The target is a bacterial DUF1844 domain-containing protein: MDAAVGDDSLRGAGRRPLDFSTFLISLGTSALVQLGEAPDPTTGGQMTADITGARQTIDLLGIIEEKTRGNLSESEDALLKNLLRDLRLRAIQGNRQEQ

The starting binder is a 77-residue minibinder: MEEDIEDLLEELWELLQKMPNGSPIADFFRKQYETIVEAYRKIKKNRDSENSPEDFRRLKRYIRFLIRAFKHLLKKQ

Structure prediction before any mutation:
Amino acid sequence: MDAAVGDDSLRGAGRRPLDFSTFLISLGTSALVQLGEAPDPTTGGQMTADITGARQTIDLLGIIEEKTRGNLSESEDALLKNLLRDLRLRAIQGNRQEQ
Amino acid sequence: MEEDIEDLLEELWELLQKMPNGSPIADFFRKQYETIVEAYRKIKKNRDSENSPEDFRRLKRYIRFLIRAFKHLLKKQ
């Protein structure tokens, strides 16, 4: 009976949960990899663009911004807005270079 | 250009040393650090290629982005 309580305590004490800001940064780095602006860990650090995938990831961040509006701390809100602005500008520049 | 990247990597490494091992934040940035080091080695190996100056600039910009992001997360703690 008491073993289940001890397991829950150890599980909670032994791990930090992923916070929202870290989640946003990880998603932003995925977009940067897709833009060719960051090395891709799955290919040994190659920096090649997948502009279609990048746009999908940026659109997902936009949906997150809309669904979380009014519910973010000042720090989280600033991070998300700055990230979206930066990624969208880079996506426009990448699209022009392909043309 | 190489000196700037090595200084930036040293700064990122120092930030990593401030975090306890095994935290999800530290694991994320450590993975990025390792990937950047591998990319840097490849870019240096191909230094004479037409794309090499742009690859160095992109890598510098990305390391600066990561340093800012890491410092942002450290302030929240």
């Amino acid at each position: 009976m008491d073993a289940a309580v001890g397991d829950d305590s150890l599980r909670g004490a032994g791990r930090r949960p992923l916070d929202f800001s870290t989640f946003l940064i990880s998603l932003g780095t995925s977009a940067l990899v897709q833009l060719g602006e960051a090395p891709d860990p799955t290919t040994g650090g190659q920096m090649t663009a997948d502009i279609t995938g990048a746009r999908q990831t940026i659109d997902l961040l936009g949906i997150i911004e809309e669904k979380t509006r009014g519910n973010l701390s000042e720090s989280e809100d600033a991070l998300l807005k700055n990230l979206l602005r930066d990624l969208r500008l880079r996506a426009i520049q990448g699209n022009r270079q392909e043309q | 250009m190489e000196e700037d990247i090595e200084d930036l990597l040293e700064e990122l490494w120092e930030l990593l040393q401030k975090m306890p091992n095994g935290s999800p934040i530290a694991d994320f940035f450590r993975k990025q650090y390792e990937t950047i080091v591998e990319a840097y080695r490849k870019i240096k190996k191909n230094r004479d290629s037409e794309n090499s100056p742009e690859d160095f600039r992109r890598l510098k910009r990305y390391i600066r982005f990561l340093i800012r992001a890491f410092k942002h997360l450290l302030k929240k703690q």

On the target, the site combines a largely hydrophobic helical surface (Ile25, Thr29, Leu32, Leu79, Leu83) with a loop running from Gly36 through Pro39 to Met47. The binder meets it with helices 2 and 3. All structures and binding effects here are predicted, and none is measured. Mutations are always in the binder, and the parent sequence is the best design so far.

## Design 1

Leu12Phe and Pro24Ser change residues with no lasting target contact. His72Gln replaces a histidine that hydrogen-bonds to target Ser75 and rests on Leu79. The predicted effect on affinity is detrimental, so the parent sequence stays. Gln72 only grazes target Leu79 and Asn82, while Phe12 remains outside the interface. The lost hydrogen bond may contribute, but no mutation is tested alone.

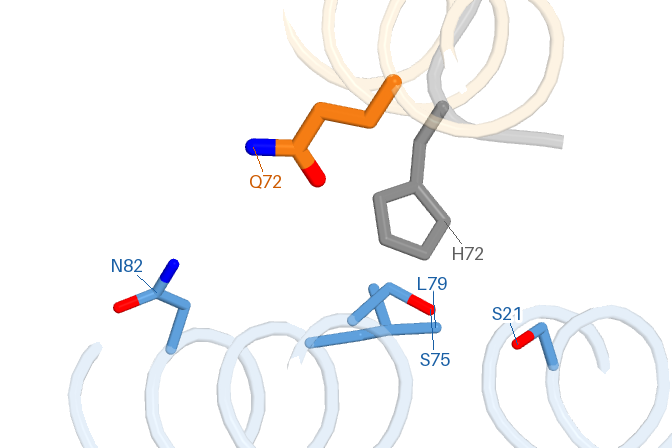
His72Gln with target Ser21, Ser75, Leu79 and Asn82, showing the old side chain in gray, the new in orange and the target's residues in blue. These views use one predicted model apiece and draw its polar contacts as dashes; the discussion ignores those that don't recur across predictions.

## Design 2

Phe29Tyr, Ala69Met and Leu73Asn surround target Ile25: Phe29 brushes it, Ala69 sits against it, and Leu73 covers it and Ser21. Against the parent sequence, computed binding is worse. Met69 reaches target Leu79, but Asn73 makes only glancing contacts. A polar amide is probably a poor substitute for leucine over this hydrophobic patch.

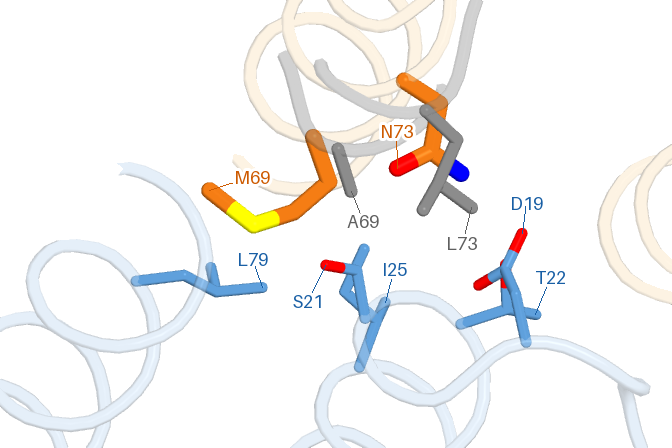
Leu73Asn and Ala69Met with target Ser21, Thr22, Ile25 and Leu79.

## Design 3

Phe29Tyr now comes with Phe28Leu and Phe65Ile. Phe28 lies across target Ile25, Ser26 and Thr29, and Phe65 against Leu32 and Leu83. The combination is predicted to destabilize the complex severely. The binder cannot be placed reliably, so new contacts are unknown. Removing both central rings plausibly leaves too little surface against the target's helices.

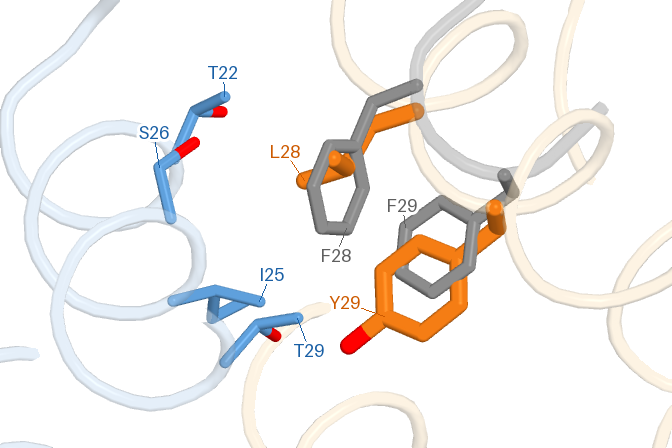
Phe28Leu and Phe29Tyr with target Thr22, Ile25, Ser26 and Thr29.

## Design 4

Phe28Glu changes the same ring, Ala39Arg replaces a small residue against target Pro39 and Gly45, and Lys76Met removes the partner in a salt bridge with target Asp19. The expected effect on affinity is strongly detrimental. No dependable binding mode emerges. Putting charges into closely packed positions could be responsible, as could losing the ion pair.

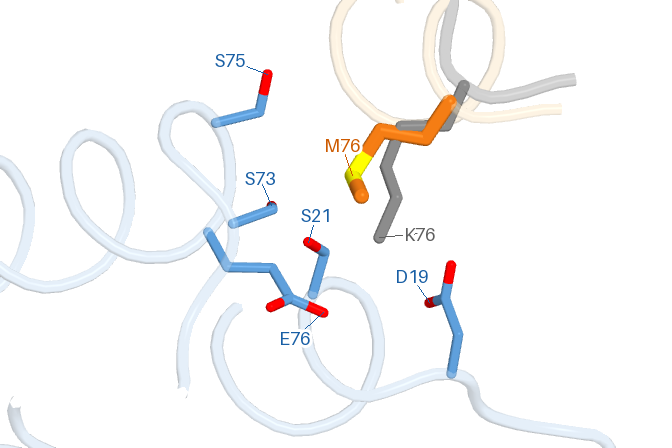
Lys76Met with target Asp19, Ser21 and Ser75.

## Design 5

Pro24Ser returns with Ala39Ser, beside target Pro39 and Gly45, and Phe65Trp, over target Leu32 and Leu83. Predicted binding is better, and this design becomes the parent sequence with all three mutations. Ser24 meets target Arg16. Ser39 keeps alanine's contacts and hydrogen-bonds to the target's Gly45 backbone, while Trp65 extends to target Ile25. The small donor and broader ring both look useful, though their shares cannot be separated.

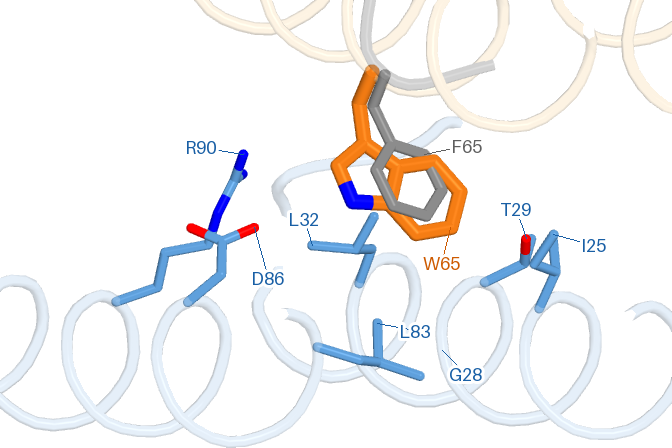
Phe65Trp with target Ile25, Leu32, Leu83 and Asp86.

## Design 6

Ser24Glu changes the residue touching target Arg16, and Phe28Gly strips the ring from target Ile25, Ser26 and Thr29. Arg61Phe replaces an arginine that pairs with target Glu37 but lies near the like-charged Arg90. In the model, the complex is greatly destabilized. Glu24 gains a salt bridge to target Arg15 and Phe61 leans on Arg90, but Gly28 loses contact and the Glu37 pairing is gone. A peripheral ion pair apparently cannot cover those losses.

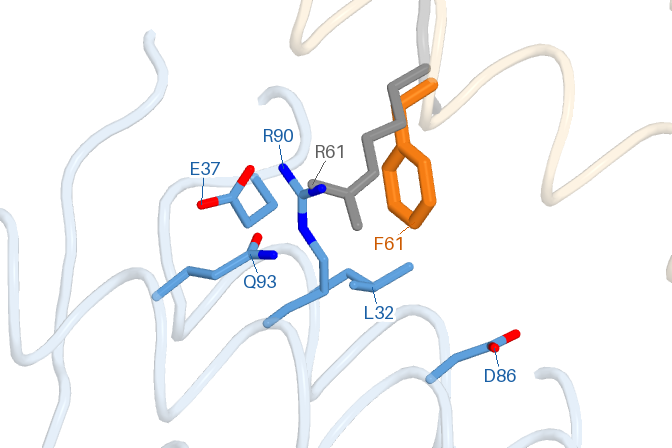
Arg61Phe with target Leu32, Glu37, Asp86 and Arg90.

## Design 7

Phe28Trp enlarges the ring over target Thr29, Leu59Phe replaces a leucine against target Pro39, and Trp65Val alters the residue spanning target Ile25, Leu32 and Leu83. The computed effect on affinity is highly detrimental. The complex is too uncertain to read contacts from. Valine, like isoleucine earlier, may be too small at position 65, although position 28 changes in both designs.

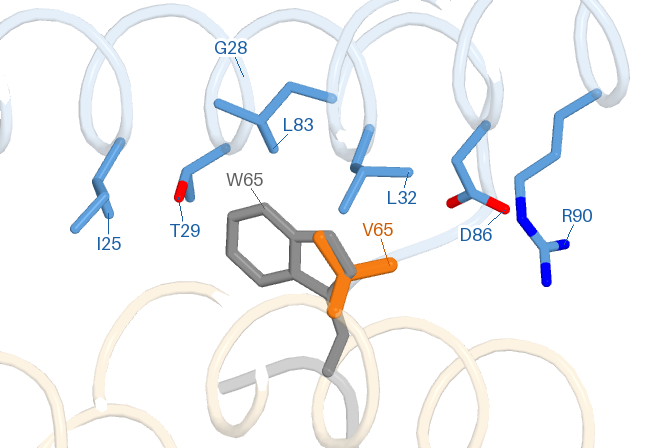
Trp65Val with target Ile25, Leu32, Leu83 and Asp86.

## Design 8

Phe28Tyr, Phe29Ile and Leu73Phe all change neighbors of target Ile25, with Leu73 also touching Ser21. Modelled binding is far worse than for the parent sequence. Tyr28 keeps its packing and even hydrogen-bonds to target Thr29. However, binder positions 29, 65, 69 and 73 all lose touch with target Ile25, suggesting that the new shapes disturb the fit around it.

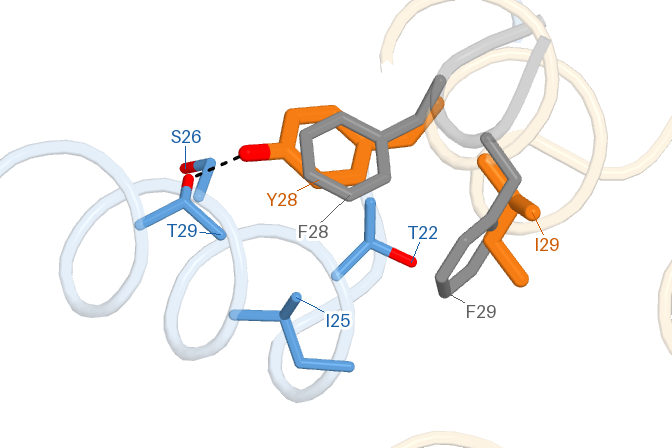
Phe28Tyr and Phe29Ile with target Ile25, Ser26 and Thr29.

## Design 9

Glu38Arg changes a residue against target Gly44, Ala69Leu one against target Ile25, and Lys76Gly one along target Ser21 and Ser75. Together they are predicted to destabilize the complex. Arg38 only skims the target's loop and Gly76 loses contact. Leu69 still meets target Ile25, but binder Trp65, His72 and Leu73 each give up some packing. Leucine may crowd its neighbors, and glycine may loosen the helix end.

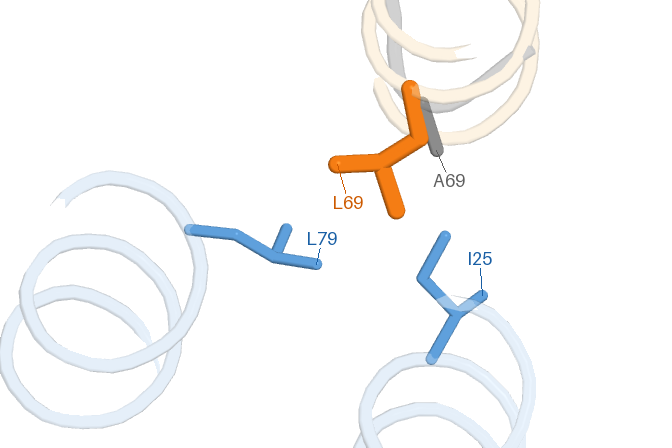
Ala69Leu with target Ile25 and Leu79.

## Design 10

Asp27Glu alters a residue with no persistent contact, while Phe29Tyr and Leu73Pro revisit the light and close contacts, respectively, with target Ile25. The predicted effect on affinity is strongly detrimental. Pro73 leaves target Ser21 and Ile25, and binder His72 loses its bond to target Ser75. Proline lacks a backbone NH and probably distorts the end of helix 3.

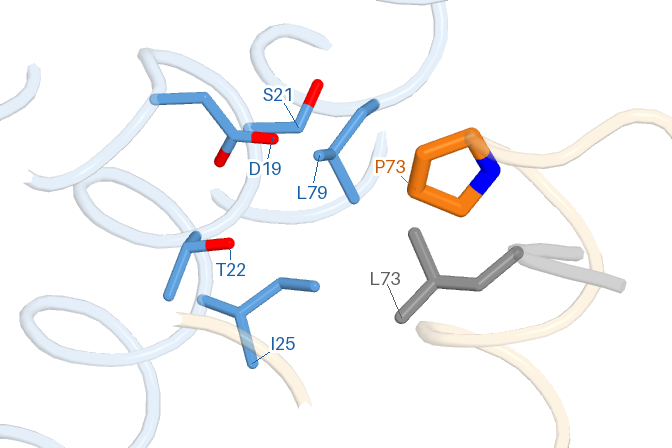
Leu73Pro with target Ser21, Thr22, Ile25 and Leu79.

## Design 11

Phe29Leu and Ile43Leu change residues that brush target Ile25 and Met47, respectively, and Ala69Asn replaces the alanine against target Ile25. Compared with the parent sequence, binding is predicted to be worse. Leu29 loses contact, Asn69 stays against target Ile25, and binder His72 drops its hydrogen bond. Methionine, leucine and asparagine at 69 all appear in weaker designs, hinting at limited room.

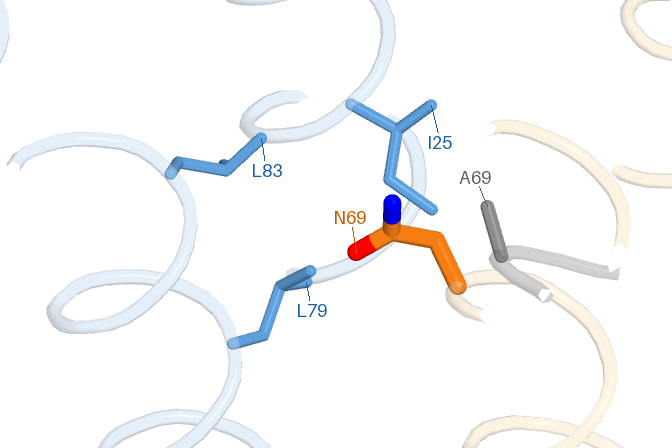
Ala69Asn with target Ile25, Leu79 and Leu83.

## Design 12

Asp27Pro changes a noncontacting residue in helix 2. Ser39Glu and Leu59Ser replace two residues against target Pro39, the first also bonded to Gly45. The modelled complex is much less stable. Glu39 keeps target Pro39 but loses the hydrogen bond, as expected of a carboxylate, and Ser59 loses contact. The grip on the loop probably suffers, and proline may also strain the helix.

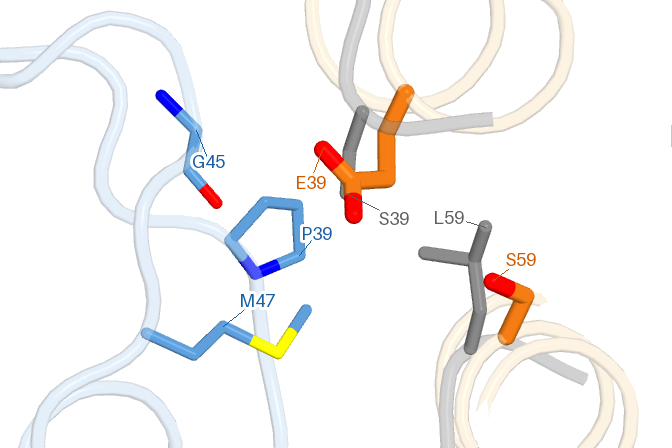
Ser39Glu and Leu59Ser with target Pro39, Gly45 and Met47.

## Design 13

Gln32His changes a residue grazing target Thr29, Ser39Ala removes the hydroxyl bonded to target Gly45, and Arg61Pro replaces the partner of target Glu37. The expected effect on affinity is severely detrimental. His32 settles against target Thr29 and Pro41, but both polar links disappear. Since Ala39 is accommodated in the starting binder, the mid-helix proline and lost salt bridge are the likelier causes.

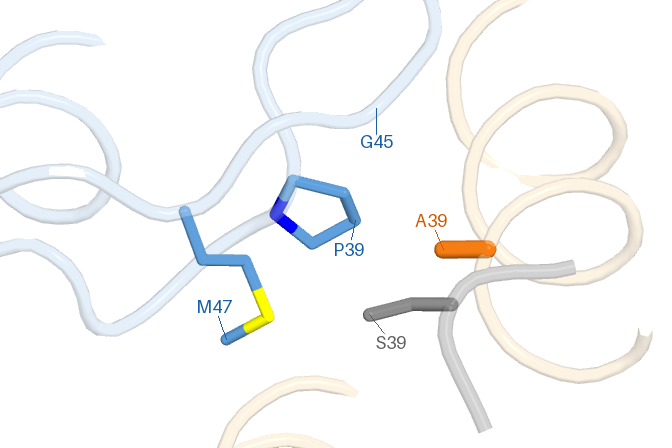
Ser39Ala with target Pro39, Gly45 and Met47.

## Design 14

Met1Ser lies away from the interface, Arg58Lys changes a residue against target Met47, and Tyr62Phe trims the ring contacting target Thr29, Leu32, Ala38 and Pro39. Computed binding is better, and all three mutations enter the parent sequence. Lys58 keeps target Met47 and hydrogen-bonds to the Gly36 backbone. Phe62 retains tyrosine's contacts, although binder Trp65 loses target Leu83. The new bond may help, as may removing a hydroxyl from a largely nonpolar pocket.

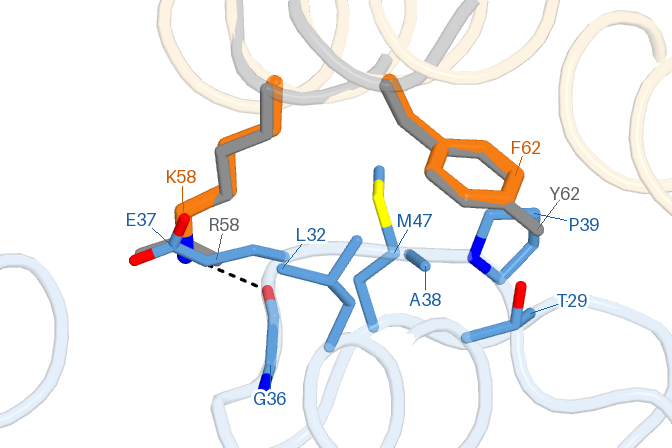
Tyr62Phe and Arg58Lys with target Thr29, Leu32, Gly36, Pro39 and Met47.

## Design 15

Glu38Lys changes the residue against target Gly44, and Lys42Leu one bonded to the target's backbone at Thr43 and Gly44. His72Gln again replaces the partner of target Ser75 and Leu79. The predicted stability of the complex is about unchanged, and the parent sequence stays. Leu42 trades its hydrogen bonds for packing against target Gln46, while Lys38 and Gln72 make only faint contacts. These peripheral bonds seem replaceable, which makes His72Gln a doubtful sole explanation for design 1.

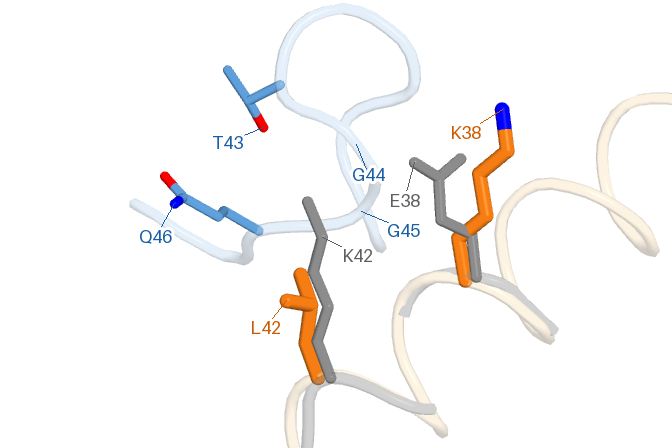
Lys42Leu and Glu38Lys with target Thr43, Gly44, Gly45 and Gln46.

## Design 16

Gly22Tyr replaces a loop glycine grazing target Arg15. Ser39Gln and Lys42Glu change the donors to the target's backbone between Thr43 and Gly45. The predicted effect on affinity is strongly detrimental. Gln39 preserves serine's contacts, Tyr22 makes only slight ones, and Glu42 makes none that last. With Leu42 tolerated, lost bonds alone hardly explain this. Negative charge near backbone carbonyls, bulk at 39 or a stiffened binder loop might.

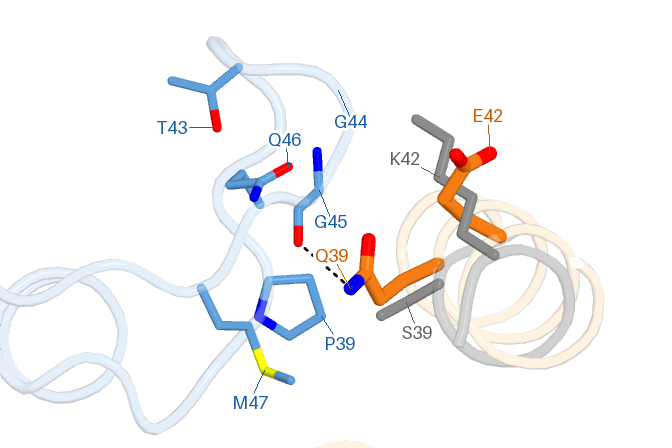
Ser39Gln and Lys42Glu with target Pro39, Thr43, Gly44 and Gly45.

## What the target wants

Design 14 is the best overall, predicted to bind far better than the start, with a confidently modelled interface. It carries Met1Ser, Pro24Ser, Ala39Ser, Arg58Lys, Tyr62Phe and Phe65Trp.

Its sequence is: SEEDIEDLLEELWELLQKMPNGSSIADFFRKQYETIVESYRKIKKNRDSENSPEDFRKLKRFIRWLIRAFKHLLKKQ

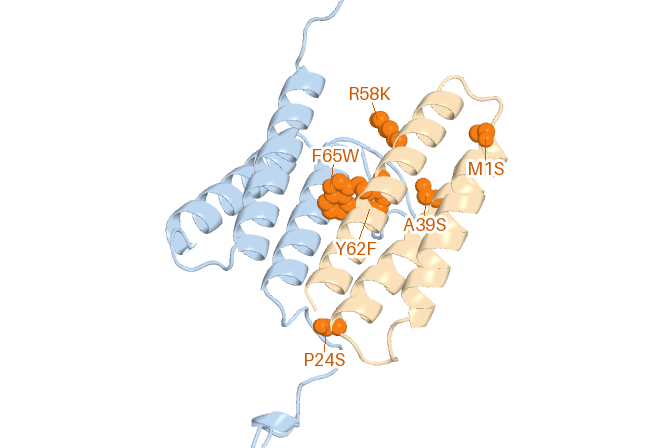
The whole final complex, with the target in pale blue, the binder in pale orange and side chains that differ from the start as orange spheres.

The predictions favor an aromatic center on the binder. Phe28 covers target Ile25, Ser26 and Thr29, and every design replacing it fares far worse. Phe62 spans the target's helix and loop. Trp65 lies on target Ile25 and Leu32 and, in the final model, hydrogen-bonds to Asp86. A small Ala69 and an aliphatic Leu73 complete the packing around target Ile25.

At the target's loop, they favor binder Leu59 against Pro39, a small donor such as Ser39 for the Gly45 backbone, and Lys58 for the Gly36 backbone. Binder Arg61 and Lys76 supply positive charges for target Glu37 and Asp19, while positions 38, 42 and 72 appear more forgiving.

The predictions argue against prolines within the binding helices, small branched residues at 65, larger residues at 39 or 69, and sacrificing central packing for an extra polar contact. Because mutations always come in groups, these preferences remain inferences from the combinations tried.